Designing a nanobody against ribosomal protein eL38

An arginine sat near the end of a helix, with a second arginine beside it and two leucines about a turn away. That patch of charged and oily side chains belonged to our target, eL38, a protein of the eukaryotic large ribosomal subunit.

The target sequence was: MPKQIQEIKDFLLTARRADAKSVKIKKNKDNVKFKVRCSRYLYTLVINDNEKADKLRQSLPPGLQVKDLKKSD

The starting nanobody was: EVQLVESGGGLVQAGGSLRLSCAASGFIISKYALDWYRQAPGKQRVVVASIFPNDDPHYSNSVKGRFTISRDNAKNTVYLQMNSLKPEDTAVYYCAALYVEQSPLYLIRYWGQGTQVTVSS

Every structure here was computed, and every effect reflects a model's assessment of the interface rather than a measurement. Numbering runs sequentially along each chain, not by an antibody scheme.

That arginine, the target's R16, formed a salt bridge with D35 in the binder's CDR1. CDR2 lay against the target's L13, R17 and A18, while CDR3 reached along the helix bearing I8, K9 and L12 and across to another bearing K55 and S59.

With L98K, in CDR3, predicted affinity stayed about where it started. The leucine had rested against the target's R16, whereas the lysine only grazed Q58 and S59. The binder also sat differently, so this was no evidence that lysine suited the original spot. The starting design was kept.

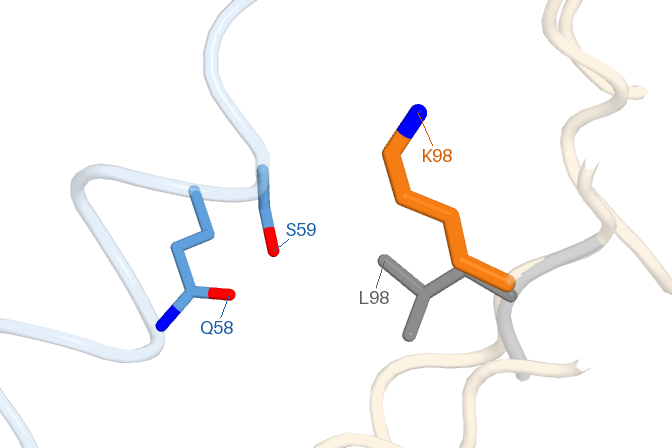
L98K near the target's Q58 and S59, with the old binder laid onto the new pose, the old side chain gray, the new one orange and target residues blue. Here and below, any dashes link polar atoms that lie close in one sampled model; the text goes by what most predictions agree on, which may be fewer bonds.

For the V100Q design, expected binding was far weaker than the start's. This CDR3 valine had nestled against the target's K9 and L12, and with glutamine the binder could not be placed reliably. A polar amide was probably a poor partner for a leucine and the hydrocarbon stem of a lysine.

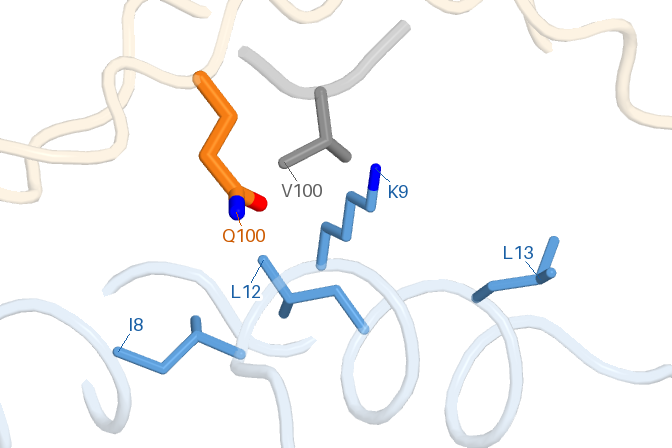
V100Q beside the target's I8, K9, L12 and L13.

Swapping in S50Y + L107T gave a much weaker predicted binder, with no dependable pose. In CDR2, S50 had touched the target's R17 and hydrogen-bonded to the backbone of A18; in CDR3, L107 had covered L12 and S59. Tyrosine may have crowded the first site, or threonine left the second underfilled.

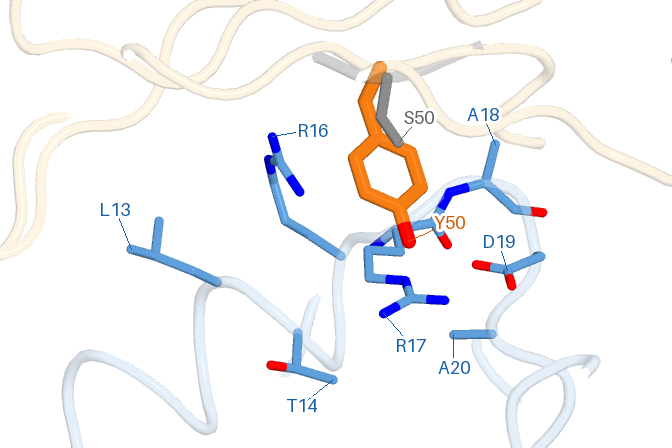
S50Y laid onto the earlier pose, near the target's R16, R17 and A18.

With D35R + Y59L, computed affinity fell sharply, and the binder's position became uncertain. The first replacement put a positive charge where aspartate had paired with the target's R16, making repulsion a likely cause. Y59, in CDR2, had only brushed the target's A18 and D19, though its replacement could also have contributed.

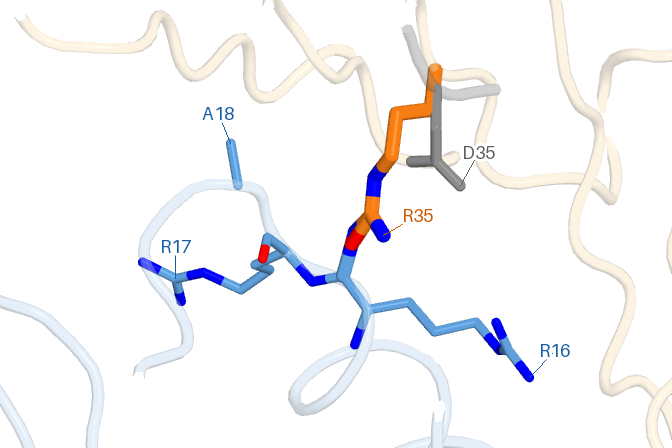
D35R beside the target's R16, R17 and A18.

In the case of F52V + Y59F, affinity was predicted to drop steeply. The CDR2 ring of F52 had leaned on the target's L13 and R17, while Y59 was peripheral, and no trustworthy pose remained. A short, branched valine may have offered too little in the ring's place, but neither replacement was tested alone.

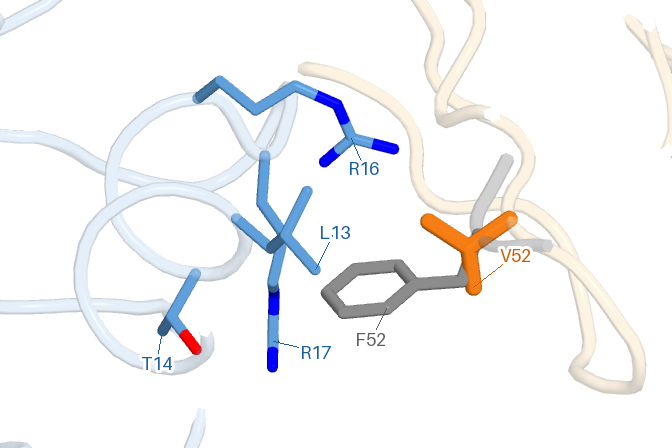
F52V laid onto the earlier pose, near the target's L13, R16 and R17.

For V100D, binding was expected to be weaker than the start's. No reliable arrangement replaced valine's contacts with the target's K9 and L12. The loss was smaller than with glutamine, perhaps because K9 offered an opposite charge, but both results suggested a preference for a nonpolar side chain.

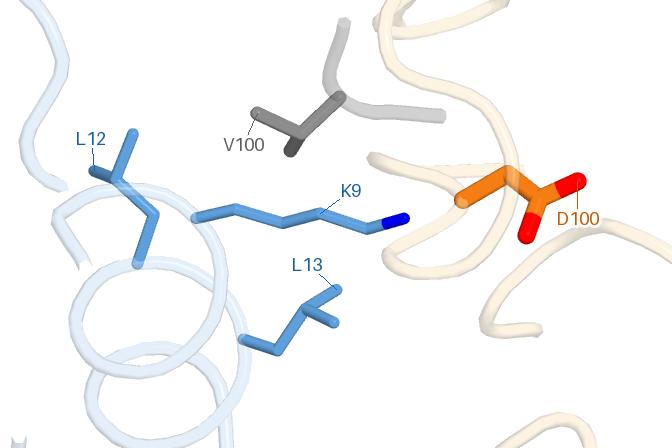
V100D laid onto the earlier pose, near the target's K9, L12 and L13.

Putting L98F + Q102D into CDR3 made a stronger binder in the prediction. Where leucine had reached only the target's R16, phenylalanine spanned L12, L13 and R16. Q102 had touched the target's E7 and hydrogen-bonded to the backbone of K9; aspartate rested against K9, its negative charge close to that of E7. The ring's wider coverage seemed the likelier benefit, although the pair was never separated. Both replacements were carried forward.

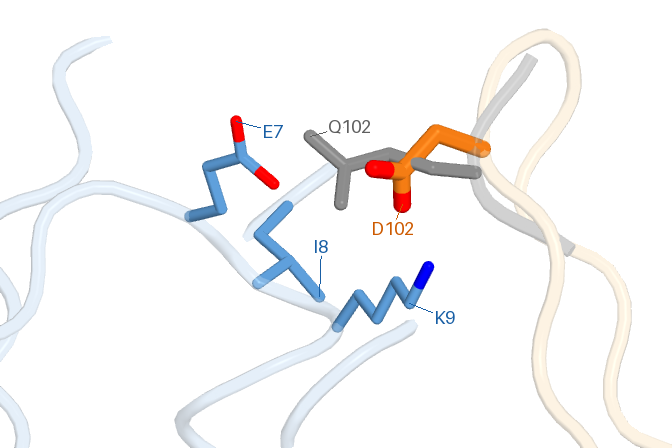
Q102D beside the target's E7, I8 and K9.

With L107I, modelled affinity rose above that of the best design so far. Isoleucine kept the contact with the target's L12 and gave up S59, whose backbone gained a hydrogen bond from the binder's R109. The altered branching may have let CDR3 settle more comfortably. This replacement was kept too.

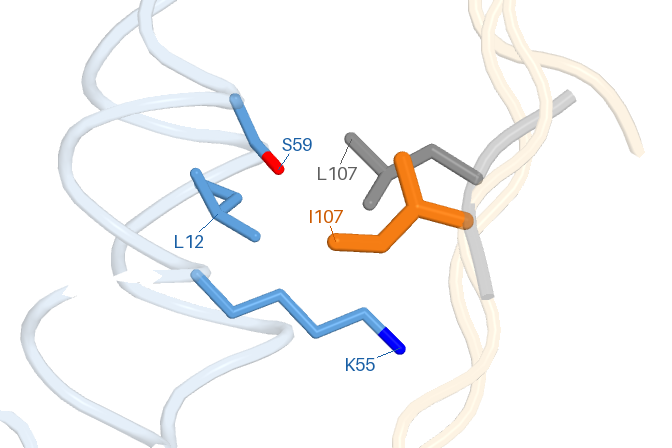
L107I beside the target's L12, K55 and S59.

When S50R was added, predicted affinity decreased greatly, and no credible pose emerged. Serine had fitted against the target's R17 and the backbone of A18. Arginine was probably too long for that space, and it brought positive charge to an already positive patch.

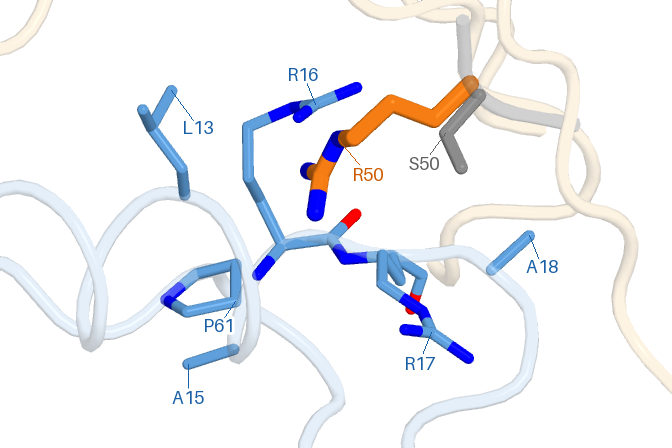
S50R laid onto the earlier pose, near the target's R16, R17 and A18.

For L105P, expected binding was far below that of the best design so far. This CDR3 leucine had touched the target's I8 and K55, and its backbone had hydrogen-bonded to K55. Proline left the pose unresolved, plausibly because it both shortened the side chain and constrained the loop.

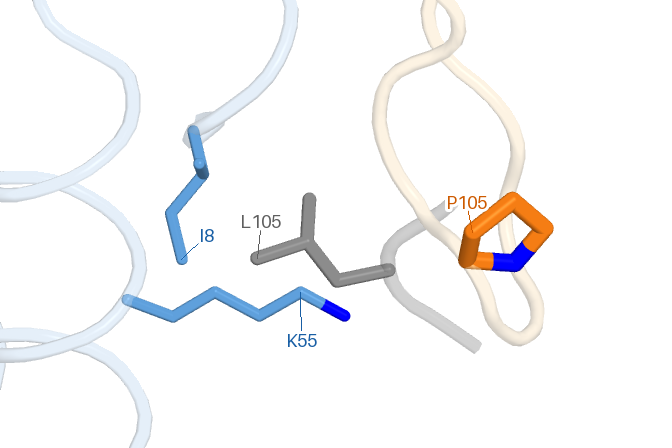
L105P laid onto the earlier pose, near the target's I8 and K55.

Introducing A33L + F98I left a far weaker predicted binder that could not be positioned with confidence. A33, in CDR1, had sat against the target's R16, which F98 also covered along with L12 and L13. Leucine may have crowded the arginine, and isoleucine may have lacked the ring's reach.

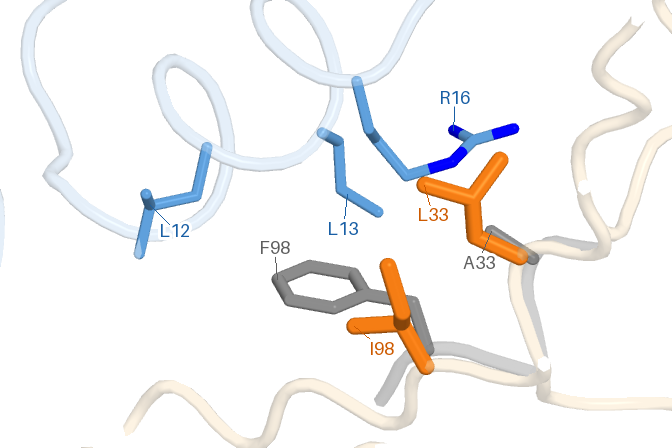
A33L + F98I laid onto the earlier pose, near the target's L12, L13 and R16.

With L105D + R109H, both in CDR3, computed affinity fell a long way, leaving no clear pose. Aspartate removed the oily surface that had met the target's I8 and K55, and histidine was perhaps too short to reproduce arginine's bond to the backbone of S59. Either could have accounted for the loss.

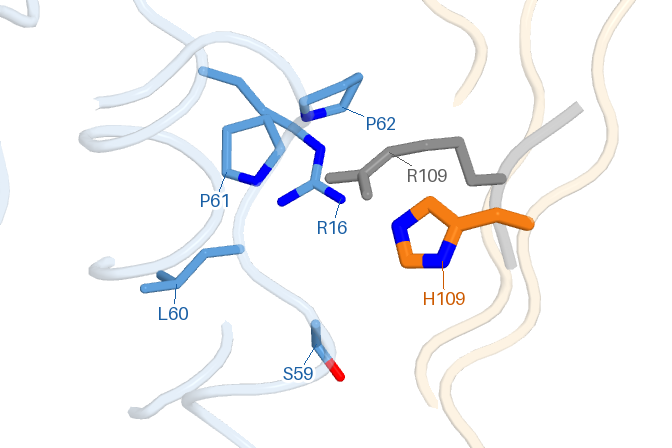
R109H near the target's R16, S59 and P62.

Given H58L + Y106D, affinity was predicted to decrease markedly. At CDR2 position 58, leucine touched the target's R17 just as histidine had, and neither residue at CDR3 position 106 made lasting contact with the target. The contacts did not explain this result.

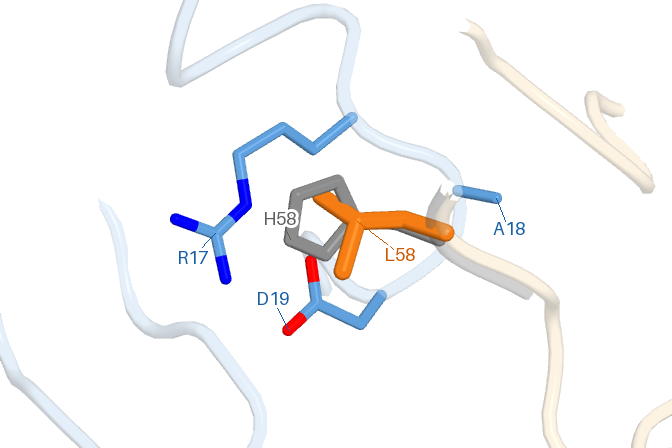
H58L beside the target's R17, A18 and D19.

For F52N + D102E, binding was expected to be stronger than in the best design so far. Asparagine traded the ring's contacts with the target's L13 and R17 for a hydrogen bond to R16. Glutamate still lay near the like charge of the target's E7, but it now rested on E7 and I8 and bonded to the backbone of I8 as well as K9, presumably through its extra length. Elsewhere, the binder's H58 gained contact with the target's D19, and the binder's I51 lost a backbone bond to R16. Neither replacement could be credited alone, and both were retained.

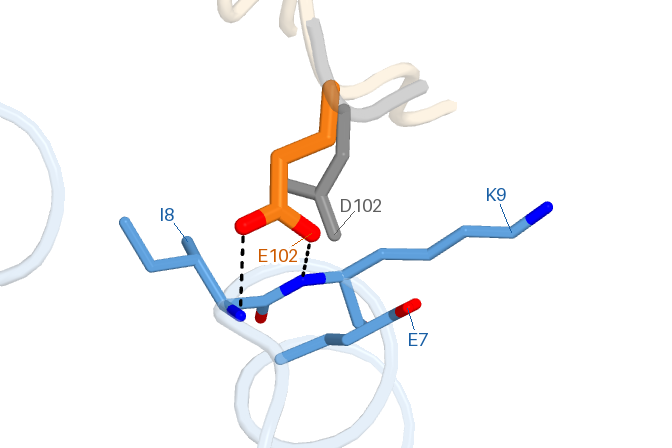
D102E beside the target's E7, I8 and K9.

Swapping in S50N + R109S produced a weaker binder in the model. Asparagine preserved serine's contacts with the target's R17 and A18, but S109 lost the bond to the backbone of S59 and merely skimmed R16. The binder's A33, H58 and V100 also lost touch with the target's R16, D19 and L13, respectively, suggesting a broader loosening. The pair was dropped.

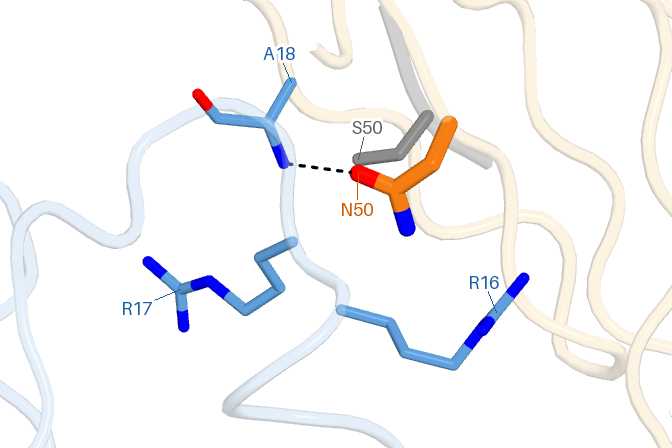
S50N beside the target's R16, R17 and A18.

With H58Y + L105M, predicted affinity held about level. Tyrosine stayed against the target's R17 and D19 without histidine's hydrogen bond to R17, while methionine added the target's L56 to I8 and K55. The binder's S50 also gained a bond to the backbone of the target's R16. Gains and losses may have cancelled, and neither replacement was kept.

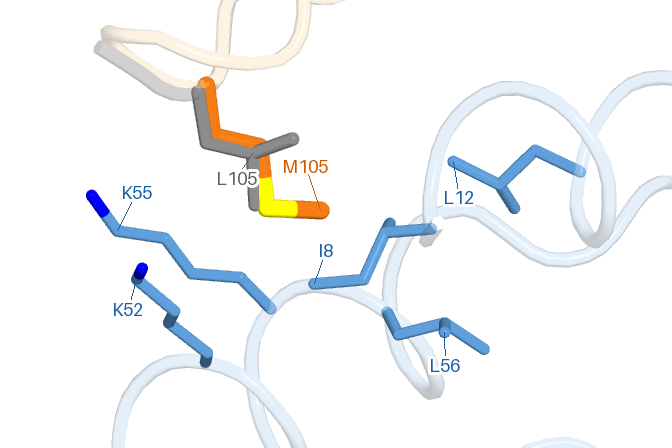
L105M near the target's I8, K55 and L56.

The best design overall therefore carried F52N + L98F + Q102E + L107I relative to the start. It was predicted to bind far more strongly, through a confidently modelled interface.

Its sequence was: EVQLVESGGGLVQAGGSLRLSCAASGFIISKYALDWYRQAPGKQRVVVASINPNDDPHYSNSVKGRFTISRDNAKNTVYLQMNSLKPEDTAVYYCAAFYVEESPLYIIRYWGQGTQVTVSS

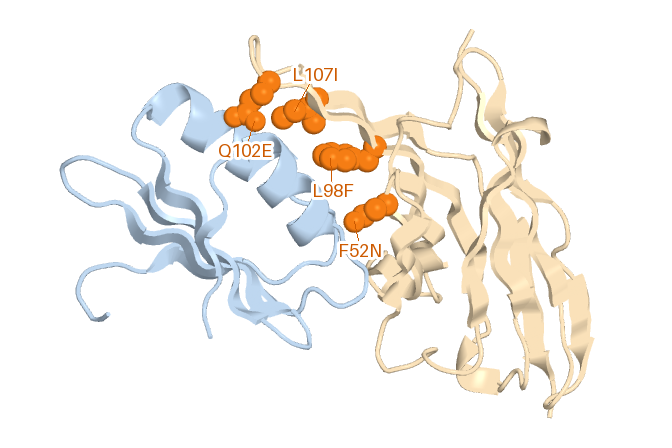
The whole final complex, with the target pale blue, the binder pale orange and side chains that differ from the start as orange spheres.

So what did this target want? The predictions favored surrounding its R16 with complementary binder residues: an acid at 35, a small alanine at 33, and an aromatic ring at 98 that also covered the target's L12 and L13. Position 52 accommodated either a ring or, as in the best design, a hydrogen-bonding asparagine. Against the target's loop from R17 to D19, they favored a small serine at 50 and histidine at 58, with tyrosine apparently tolerated there.

Along the helices, the predictions favored nonpolar binder side chains: valine at 100, leucine or perhaps methionine at 105, and isoleucine over leucine at 107, the one gain traced to a single replacement. The long side chains of the binder's E102 and R109 reached the target's backbone, while framework V47 met the target's A18, and framework Y37 and W111 met its P62.

The clearest things to avoid were polar residues at binder position 100, arginine at 50 and proline at 105. Paired replacements argued, less directly, against reversing the charge at 35, adding bulk at 33 or 50, making 105 or 107 polar, and shortening 109.